The target was an aspartyl/asparaginyl/proline hydroxylase domain-containing protein from bacteria.

Target sequence: MSFLSAFAEEQGGELSRAKLVSLPPGHRVYPHIDRGEYYALRNRYHLVLQAGAGSWLKTADETVHMQEGELWWFDNKSIHEAFNGTDTDRIHFIFDLKPGATND

Starting nanobody, numbered sequentially along the chain: EVQLVESGGGLVQPGGSLRLSCAASGRTSGILAMGWFRQAPGKGRELVASIISSSGSTYYPDSVEGRFTISRDNAKRMVYLQMNSLRAEDTAVYYCAAIRYLGGPDVTLYWGQGTQVTVSS

In silico complex, binder last:
């Protein structure tokens, strides 16, 4: 069983989009909200593949460095931004899960 | 470990086509996704295609959508990139990449050696 299948089952959700993305040195993702029904219905996860120490994510209340090997979720329906202040590419694997009806 | 070996790069005229190949060997169980990146001189590595191992789902950025196609042959442990309608700005070293992840803290991003693609009239 693949990680994606096992994780989706564990979270009670269905895998939607998944992709590899890069943010080159000195580039940023400007402040924004992931808008629209697609994002409203799904939780977006980031598996951090490559990220130097000067790479950060800023959400409403905090700035964090997501470290290589970590699996993150954050509220992408609230304002967020990112910056790669390093001399290496930031590379994440991003995937979206659509939660099923909860029984809890 | 995972070893990736690219082939198929070369010199091509604008509007032409090339097919890149990536042979994967070693500990290939747990590969979550594979993809192609490219790097032009003085620039970072840009993703140009990815394919999810479990589903076969593909992704392309706008710069290559409709011109590049990633595909795989699991029996041969091969991933391919068909590049059509090539332009001068597609000139770069192209790298095959693979992500091995089973859960937990350990994830590994593997790179091939790269293969040069040059689009020149």
């Amino acid at each position: 069983m693949s990680f994606l299948s096992a994780f989706a089952e564990e979270q009670g959700g269905e895998l939607s989009r998944a992709k590899l993305v890069s943010l080159p040195p000195g580039h940023r993702v400007y402040p924004h909200i992931d808008r629209g029904e697609y994002y409203a219905l799904r939780n977006r996860y980031h598996l951090v593949l490559q990220a130097g120490a000067g790479s950060w994510l800023k959400t409403a209340d905090e700035t964090v460095h997501m470290q290589e090997g970590e699996l993150w979720w954050f509220d992408n329906k609230s304002i967020h931004e990112a910056f790669n202040g390093t001399d290496t590419d930031r590379i994440h694997f991003i995937f979206d899960l659509k939660p099923g009806a909860t029984n809890d | 470990e995972v070893q990736l070996v690219e082939s198929g790069g070369g010199l091509v005229q604008p509007g032409g086509s090339l097919r890149l190949s990536c042979a994967a060997s070693g500990r290939t169980s747990g590969i979550l996704a594979m993809g192609w990146f490219r790097q032009a001189p003085g620039k970072g590595r840009e993703l140009v295609a990815s394919i999810i191992s479990s589903s076969g789902s593909t992704y392309y950025p706008d710069s290559v959508e409709g011109r590049f196609t990633i595909s795989r042959d699991n029996a041969k442990r091969m991933v391919y990139l068909q590049m059509n309608s090539l332009r001068a700005e597609d000139t770069a070293v192209y790298y095959c990449a693979a992500i091995r992840y089973l859960g937990g803290p350990d994830v590994t991003l593997y790179w091939g050696q790269g293969t040069q693609v040059t689009v020149s009239s």

The structures and outcomes described here were all predicted by modelling, and none was tested experimentally.

In trial 1, the variant carrying leucine 32 to phenylalanine, tyrosine 101 to threonine and proline 105 to glutamate was set against the starting design, the initial reference, and its predicted binding was far inferior. In the reference, Leu32 of CDR1 lay against target Phe3, Leu4 and Phe93, while Tyr101 of CDR3 met target Phe3 and Leu47. Pro105 only grazed target Gly69. The variant could not be placed reliably, perhaps because both contacts with this hydrophobic patch had been reshaped at once.

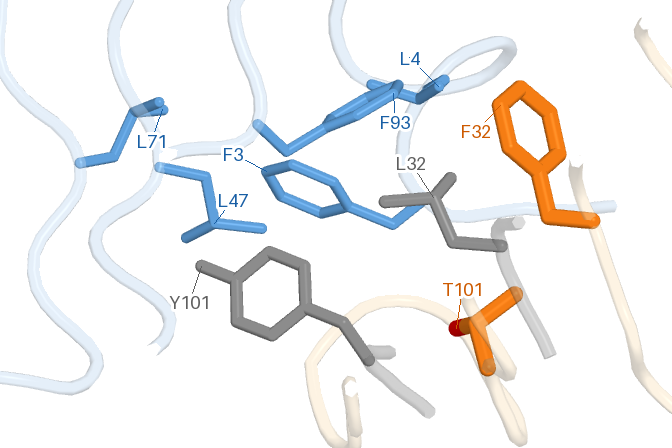
Leucine 32 to phenylalanine and tyrosine 101 to threonine, with old side chains in gray, new ones in orange and target Phe3, Leu4, Leu47 and Phe93 in blue. The close-ups each come from a single predicted structure, whose polar contacts are dashed; a bond that most other predictions lack is treated as absent in the text.

In trial 2, the computed binding call for serine 50 to tyrosine, isoleucine 52 to serine and serine 54 to arginine, all in CDR2, was a large loss. Ser50 had rested on target Leu20 and Ile52 on target Ala18 and Phe93, with Ser54 at the fringe near target Ser2 and Leu4. No dependable complex emerged. Tyrosine may have crowded the target strand, while serine offered little to replace the nonpolar surface of Ile52.

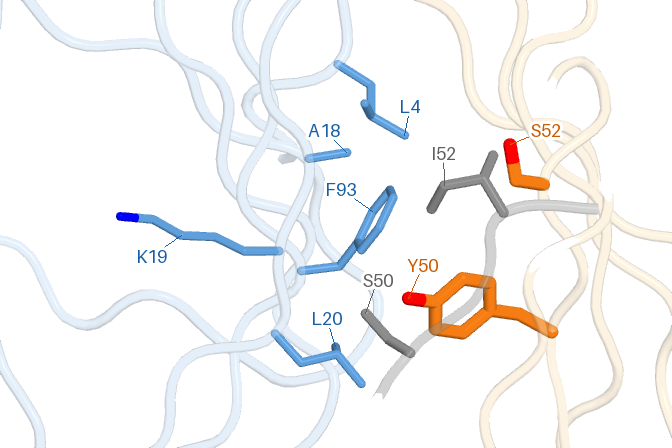
Serine 50 to tyrosine and isoleucine 52 to serine near target Ala18, Lys19, Leu20 and Phe93.

For the trial 3 variant, with leucine 32 to arginine, glycine 35 to tyrosine and tyrosine 59 to leucine, binding was expected to be much weaker than the reference's. Gly35 of CDR1 had lain just within reach of target Leu20, possibly leaving no room for a ring, and Tyr59 of CDR2 had leaned on target Lys19. Arginine also brought a long, charged side chain to the hydrophobic site of Leu32. The binding mode became uncertain, and these effects could not be separated.

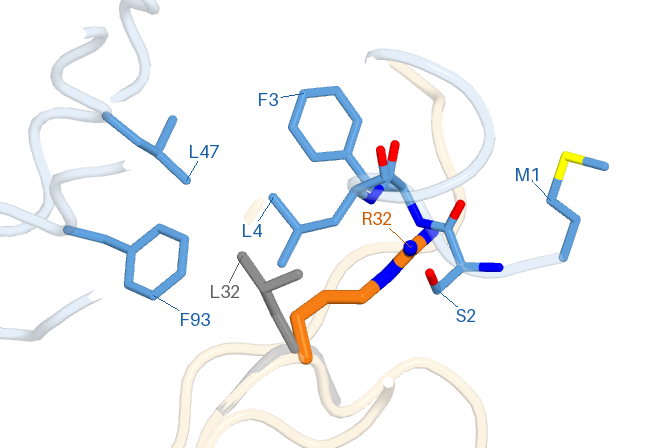
Leucine 32 to arginine, overlaid on the reference pose near target Phe3, Leu4 and Phe93.

Trial 4 combined isoleucine 99 to serine, tyrosine 101 to aspartate and proline 105 to tyrosine, and the predicted outcome was a large loss of affinity. Ile99 had bridged target Leu20 and Leu49, and the Tyr101 ring had covered target Phe3 and Leu47. Small polar replacements would bury little of this surface, a plausible reason why the altered CDR3 yielded no credible pose.

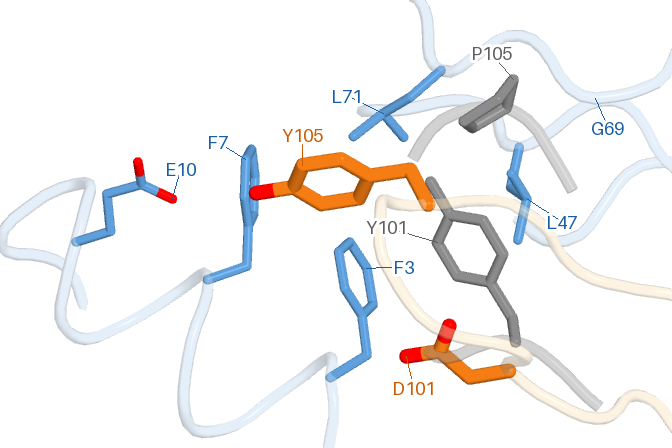
Proline 105 to tyrosine and tyrosine 101 to aspartate, overlaid on the reference pose near target Phe3, Leu47 and Gly69.

With serine 50 to glutamate, serine 54 to tryptophan and isoleucine 99 to methionine in trial 5, the binder was predicted to hold the target far less avidly. Glutamate put a charge where Ser50 had met target Leu20, and tryptophan added bulk at the edge near target Ser2 and Leu4. Methionine kept position 99 nonpolar but lacked the branched shape that had fitted target Leu20 and Leu49. The complex was too poorly defined to show which mattered most.

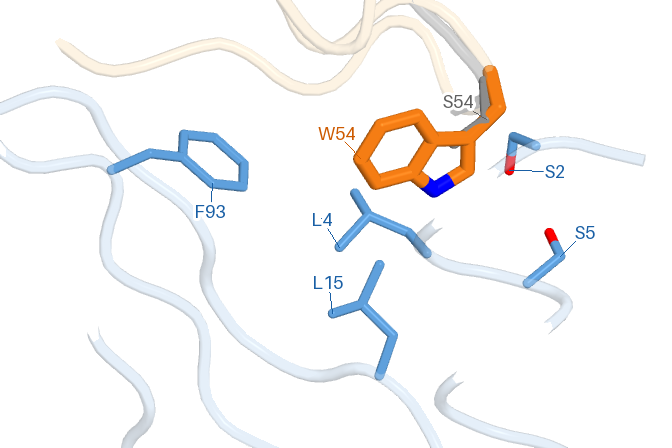
Serine 54 to tryptophan, overlaid on the reference pose near target Ser2, Leu4 and Ser5.

In trial 6, isoleucine 52 to glutamine, tyrosine 59 to phenylalanine and proline 105 to glycine gave modelled binding far inferior to that of the reference. Phenylalanine retained the ring that had contacted target Lys19, but glutamine brought a polar amide to the site on target Ala18 and Phe93, and glycine may have loosened CDR3. No trustworthy arrangement was found in which to check these inferences.

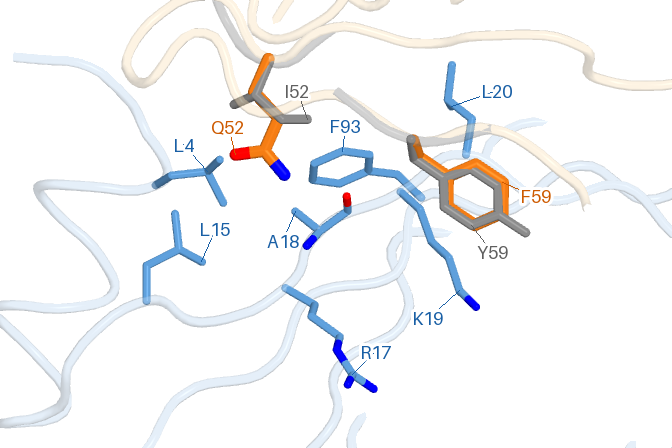
Isoleucine 52 to glutamine and tyrosine 59 to phenylalanine, overlaid on the reference pose near target Ala18, Lys19 and Phe93.

In trial 7, the predicted call for serine 54 to proline, tyrosine 101 to proline and leucine 102 to isoleucine was a heavy loss of binding. Ser54 had been peripheral and Leu102 had only brushed target Phe3, so the main contact at stake was that of Tyr101 with target Phe3 and Leu47. Removing that ring and constraining the CDR2 and CDR3 backbones with proline could each have left the variant without a settled pose.

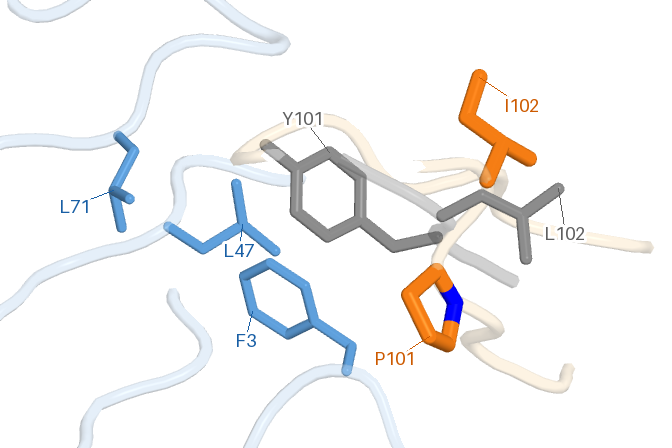
Tyrosine 101 to proline and leucine 102 to isoleucine near target Phe3, Leu47 and Leu71.

For serine 50 to tyrosine, isoleucine 99 to arginine and glycine 103 to tyrosine, in trial 8, expected binding fell far below the reference's. Ser50 and Ile99 had shared target Leu20, and both replacements were larger, with arginine also carrying a charge toward target Leu49. Gly103 had made only glancing contact with target Phe3. The variant's position was unresolved, consistent with crowding at the centre of the interface.

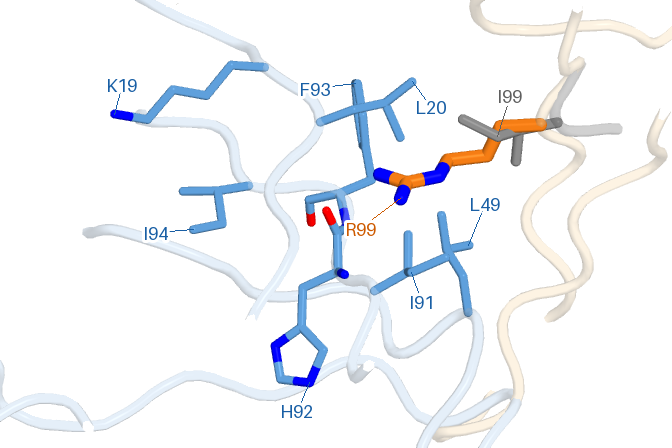
Isoleucine 99 to arginine, overlaid on the reference pose near target Leu20, Leu49, Ile91 and Phe93.

Trial 9 introduced serine 53 to tryptophan, proline 105 to leucine and threonine 108 to alanine, with a steep drop in affinity as the predicted outcome. Neither Ser53 nor Thr108 had touched the target consistently, and Pro105 had scarcely reached target Gly69. The contacts therefore did not explain why no reliable complex was obtained.

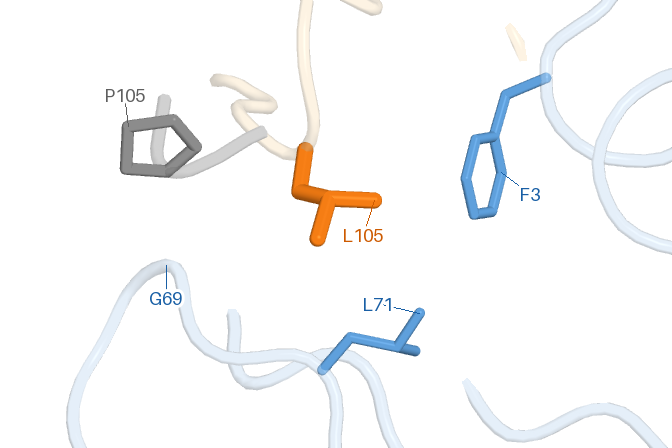
Proline 105 to leucine, overlaid on the reference pose near target Phe3, Gly69 and Leu71.

With serine 50 to tryptophan, serine 54 to arginine and tyrosine 59 to arginine in trial 10, the binder appeared in the model to bind much less avidly. Its placement was again doubtful. Tryptophan was probably too large for the space Ser50 had occupied against target Leu20, and Arg59 may have been repelled by target Lys19, the former partner of Tyr59.

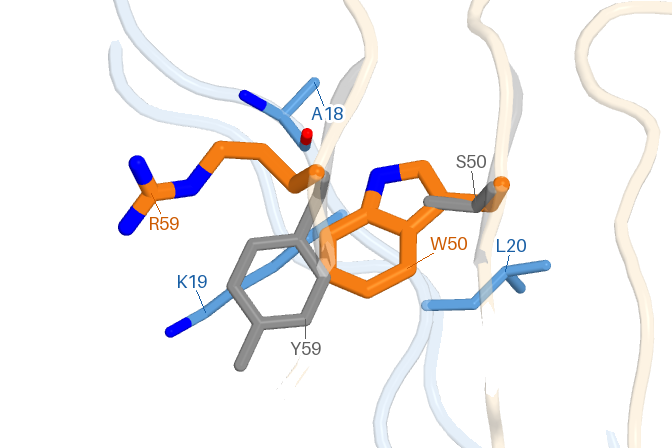
Serine 50 to tryptophan and tyrosine 59 to arginine, overlaid on the reference pose near target Ala18, Lys19 and Leu20.

In trial 11, the variant with serine 50 to asparagine, isoleucine 99 to valine and tyrosine 101 to histidine was set against the reference, and its predicted binding was far superior. Whereas Ser50 had simply rested on target Leu20, Asn50 formed hydrogen bonds to the backbone of target Ala18 and Leu20 and lay against target Lys19 and Leu20. A compact amide, able both to donate and to accept hydrogen bonds, is well suited to the exposed backbone of a strand. Val99 preserved the contacts with target Leu20 and Leu49, and His101 kept target Phe3 but lost target Leu47.

Elsewhere, framework Phe37 switched from target Ile91 to Leu20, Tyr59 gained target Arg17, and Pro105 settled onto target Gly69. The new hydrogen bonds were the likeliest source of the gain, although no variant isolated them. All three mutations were carried forward in the new reference.

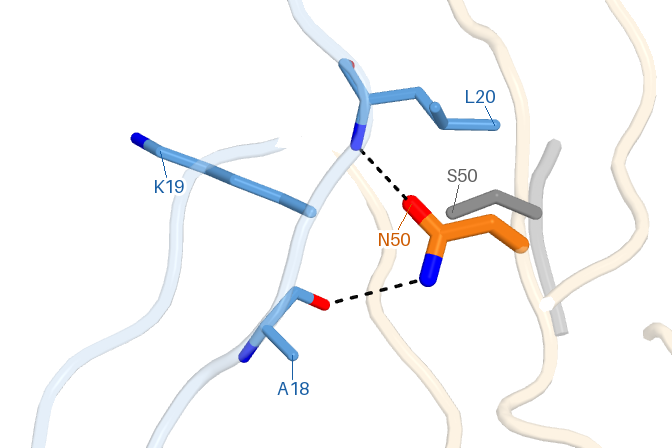
Serine 50 to asparagine beside target Ala18, Lys19 and Leu20.

In trial 12, the computed binding call for alanine 33 to valine, isoleucine 52 to methionine and leucine 109 to phenylalanine was a loss. Ala33 of CDR1 had only skimmed target Phe93 in the reference, whereas Val33 engaged target Leu20 and Phe93. Met52 kept target Phe93 but gave up target Ala18, and Phe109 of CDR3 met target Leu49 and Ile91 as leucine had. Meanwhile Asn50 and Val99 lost their packing against target Leu20, and Leu32 lost target Phe3. The added bulk may thus have displaced existing contacts instead of supplementing them.

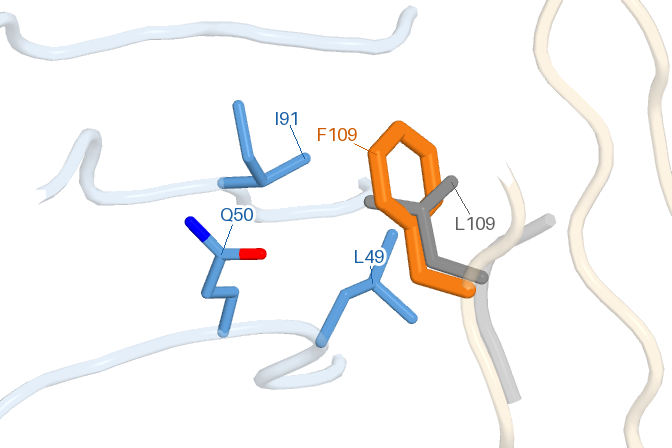
Leucine 109 to phenylalanine beside target Leu49, Gln50 and Ile91.

For the trial 13 variant, with leucine 32 to glutamate, tyrosine 59 to aspartate and leucine 109 to isoleucine, binding was expected to be weaker than the reference's. Glu32 retained target Phe3 and Phe93, added target Ser2 and hydrogen-bonded to the backbone of target Phe3 and Leu4. Ile109 kept target Leu49 and Ile91, and Phe37 regained target Ile91. However, Asp59 held target Lys19 without reaching target Arg17, and Asn50 lost its hydrogen bond to target Ala18. These losses, with the cost of partly burying a carboxylate, may have outweighed the new bonds.

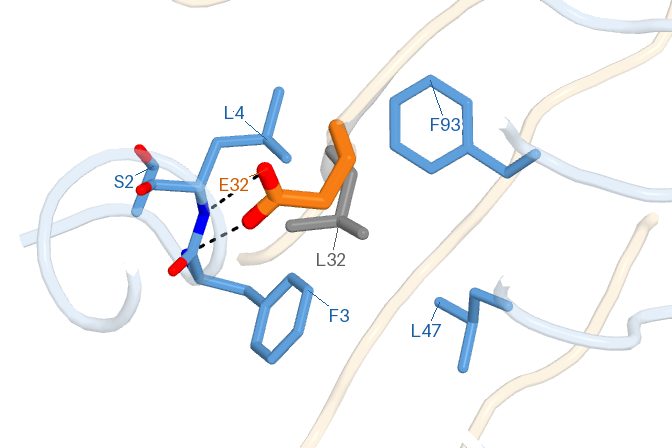
Leucine 32 to glutamate beside target Ser2, Phe3, Leu4 and Phe93.

Trial 14 tested valine 99 to aspartate, glycine 104 to lysine and proline 105 to threonine, and the predicted outcome was a major loss of affinity. Gly104 and Pro105 had lain by target Gly69, the former only loosely. No well-defined complex remained. Aspartate was the most obvious suspect, since it placed a charge where Val99 had sat between target Leu20 and Leu49.

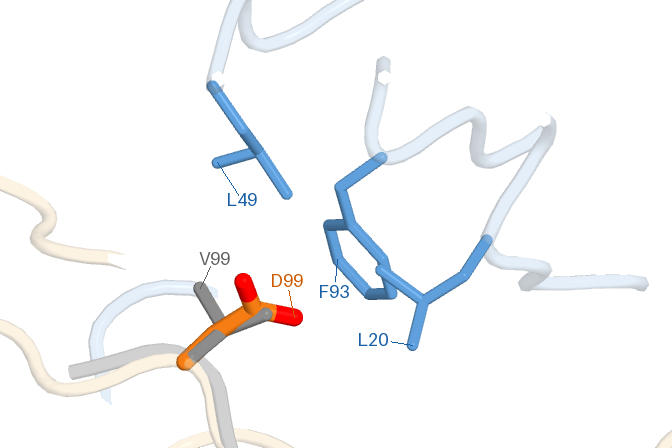
Valine 99 to aspartate, overlaid on the reference pose near target Leu20, Leu49 and Phe93.

With isoleucine 52 to tyrosine, glycine 104 to tyrosine and leucine 109 to lysine in trial 15, the binder was predicted to bind far less avidly. Tyrosine may have overfilled the site of Ile52 on target Ala18 and Phe93, and lysine was a poor chemical match for target Leu49 and Ile91. Replacing Gly104 could also have strained the loop. The model offered no firm pose to distinguish these possibilities.

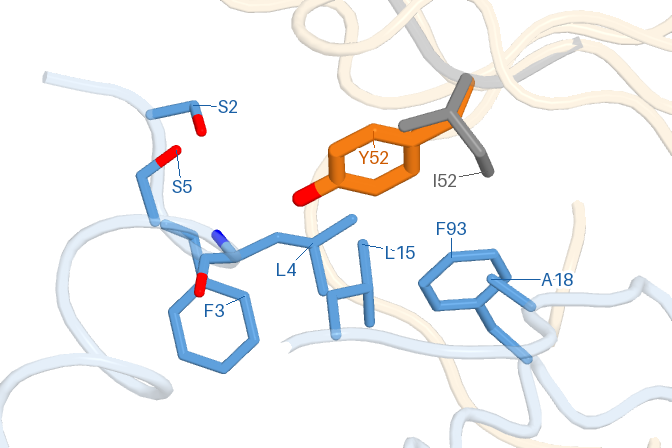
Isoleucine 52 to tyrosine, overlaid on the reference pose near target Leu4, Leu15, Ala18 and Phe93.

In trial 16, alanine 33 to aspartate, tyrosine 59 to glycine and leucine 109 to serine made modelled binding far inferior to that of the reference. The mutations put a charge beside target Phe93, deleted the ring spanning target Arg17 and Lys19, and shrank the side chain covering target Leu49 and Ile91. The variant could not be positioned with certainty. Position 109 had supported a defined complex with leucine, isoleucine or phenylalanine, suggesting a need for nonpolar bulk.

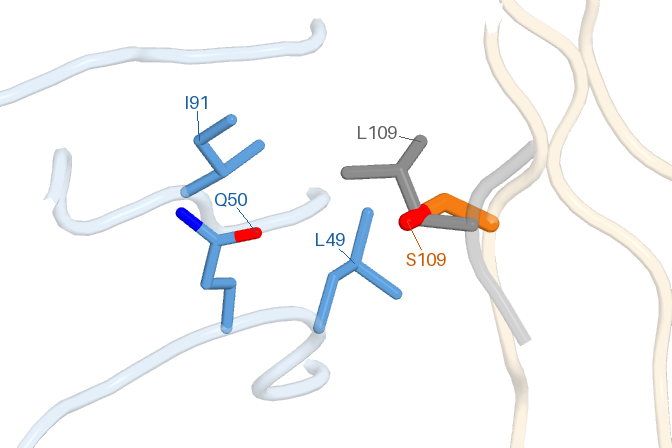
Leucine 109 to serine, overlaid on the reference pose near target Leu49, Gln50 and Ile91.

In trial 17, the predicted binding call for leucine 32 to methionine, asparagine 50 to isoleucine and serine 54 to aspartate was a large loss. Methionine was a fairly conservative change against target Phe3 and Phe93, and Ser54 had been marginal, near target Ser2 and Ser5. An isoleucine side chain, however, could not reproduce the hydrogen bonds of Asn50 to target Ala18 and Leu20, which may explain why the pose became unreliable.

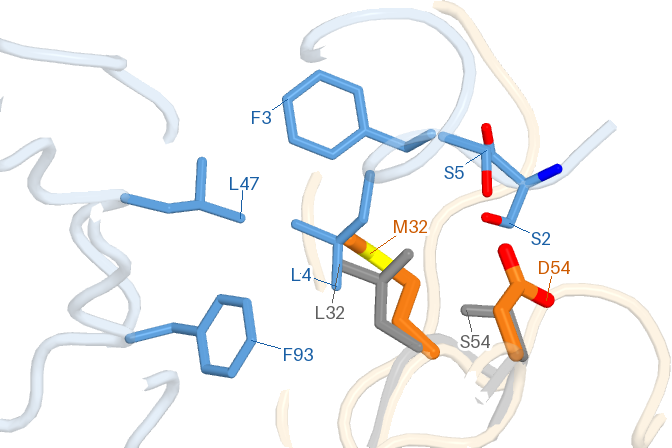
Leucine 32 to methionine and serine 54 to aspartate, overlaid on the reference pose near target Ser2, Phe3, Ser5 and Phe93.

For the trial 18 variant, with leucine 32 to isoleucine, histidine 101 to tyrosine and proline 105 to asparagine, binding was expected to be stronger than the reference's. Ile32 kept target Phe93 and exchanged target Phe3 for Leu4. Tyr101 retained target Phe3 and recovered target Leu47, which histidine had not reached. Asn105 touched target Gly69 more lightly than proline had, Val99 lost target Leu20, and Val107 lost target Leu49. Better coverage of the hydrophobic patch by Ile32 and Tyr101 may have outweighed these losses, though the individual contributions were unresolved. All three mutations were retained.

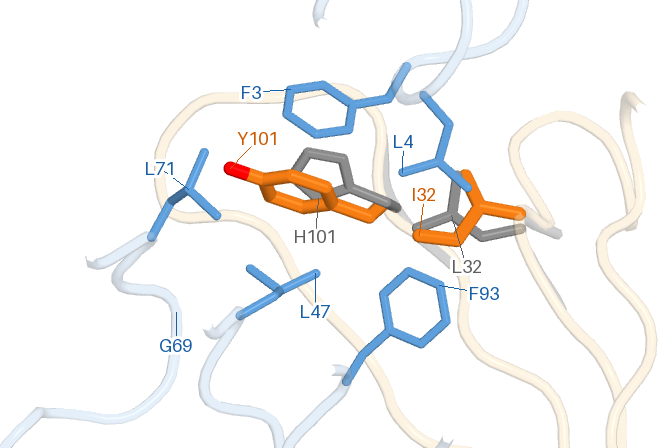
Leucine 32 to isoleucine and histidine 101 to tyrosine beside target Phe3, Leu4, Leu47 and Phe93.

The trial 18 variant was the best design overall, with a confidently modelled interface and predicted binding far stronger than at the start. Its net mutations were leucine 32 to isoleucine, serine 50 to asparagine, isoleucine 99 to valine and proline 105 to asparagine.

Final sequence: EVQLVESGGGLVQPGGSLRLSCAASGRTSGIIAMGWFRQAPGKGRELVANIISSSGSTYYPDSVEGRFTISRDNAKRMVYLQMNSLRAEDTAVYYCAAVRYLGGNDVTLYWGQGTQVTVSS

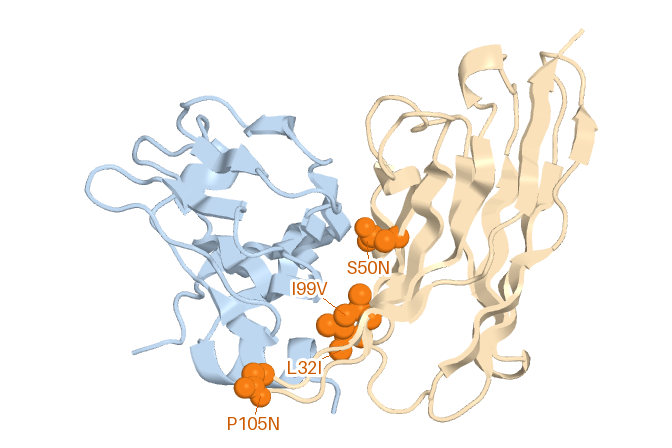
The final complex, with the target in pale blue, the binder in pale orange and side chains that differ from the start as orange spheres.

Overall, the predictions favored a closely fitted hydrophobic surface with a polar anchor, Asn50, hydrogen-bonded to the backbone of target Ala18 and Leu20. Around this anchor they favored branched aliphatic side chains: Ile32 on target Leu4 and Phe93, Ile52 on target Ala18 and Phe93, Val99 on target Leu49, and Leu109 on target Leu49 and Ile91. Tyrosine suited position 101, over target Phe3 and Leu47, and position 59, along target Arg17 and Lys19. A small Ala33 faced target Phe93, and Val107 met target Leu47 and Gly69. The framework also contributed, with binder Phe37 and Leu47 on target Leu20, Trp111 on target Ile91, and a backbone hydrogen bond linking Arg45 to target Ser22.

Because mutations were always tested in groups, the features to avoid were inferred from combinations. The predictions disfavored variants with bulky, charged or aliphatic residues at position 50, charged residues at 32 or 33, replacements for Ile52 or Tyr59, charged or small polar residues at 99 or 109, and loss of the aromatic ring at 101.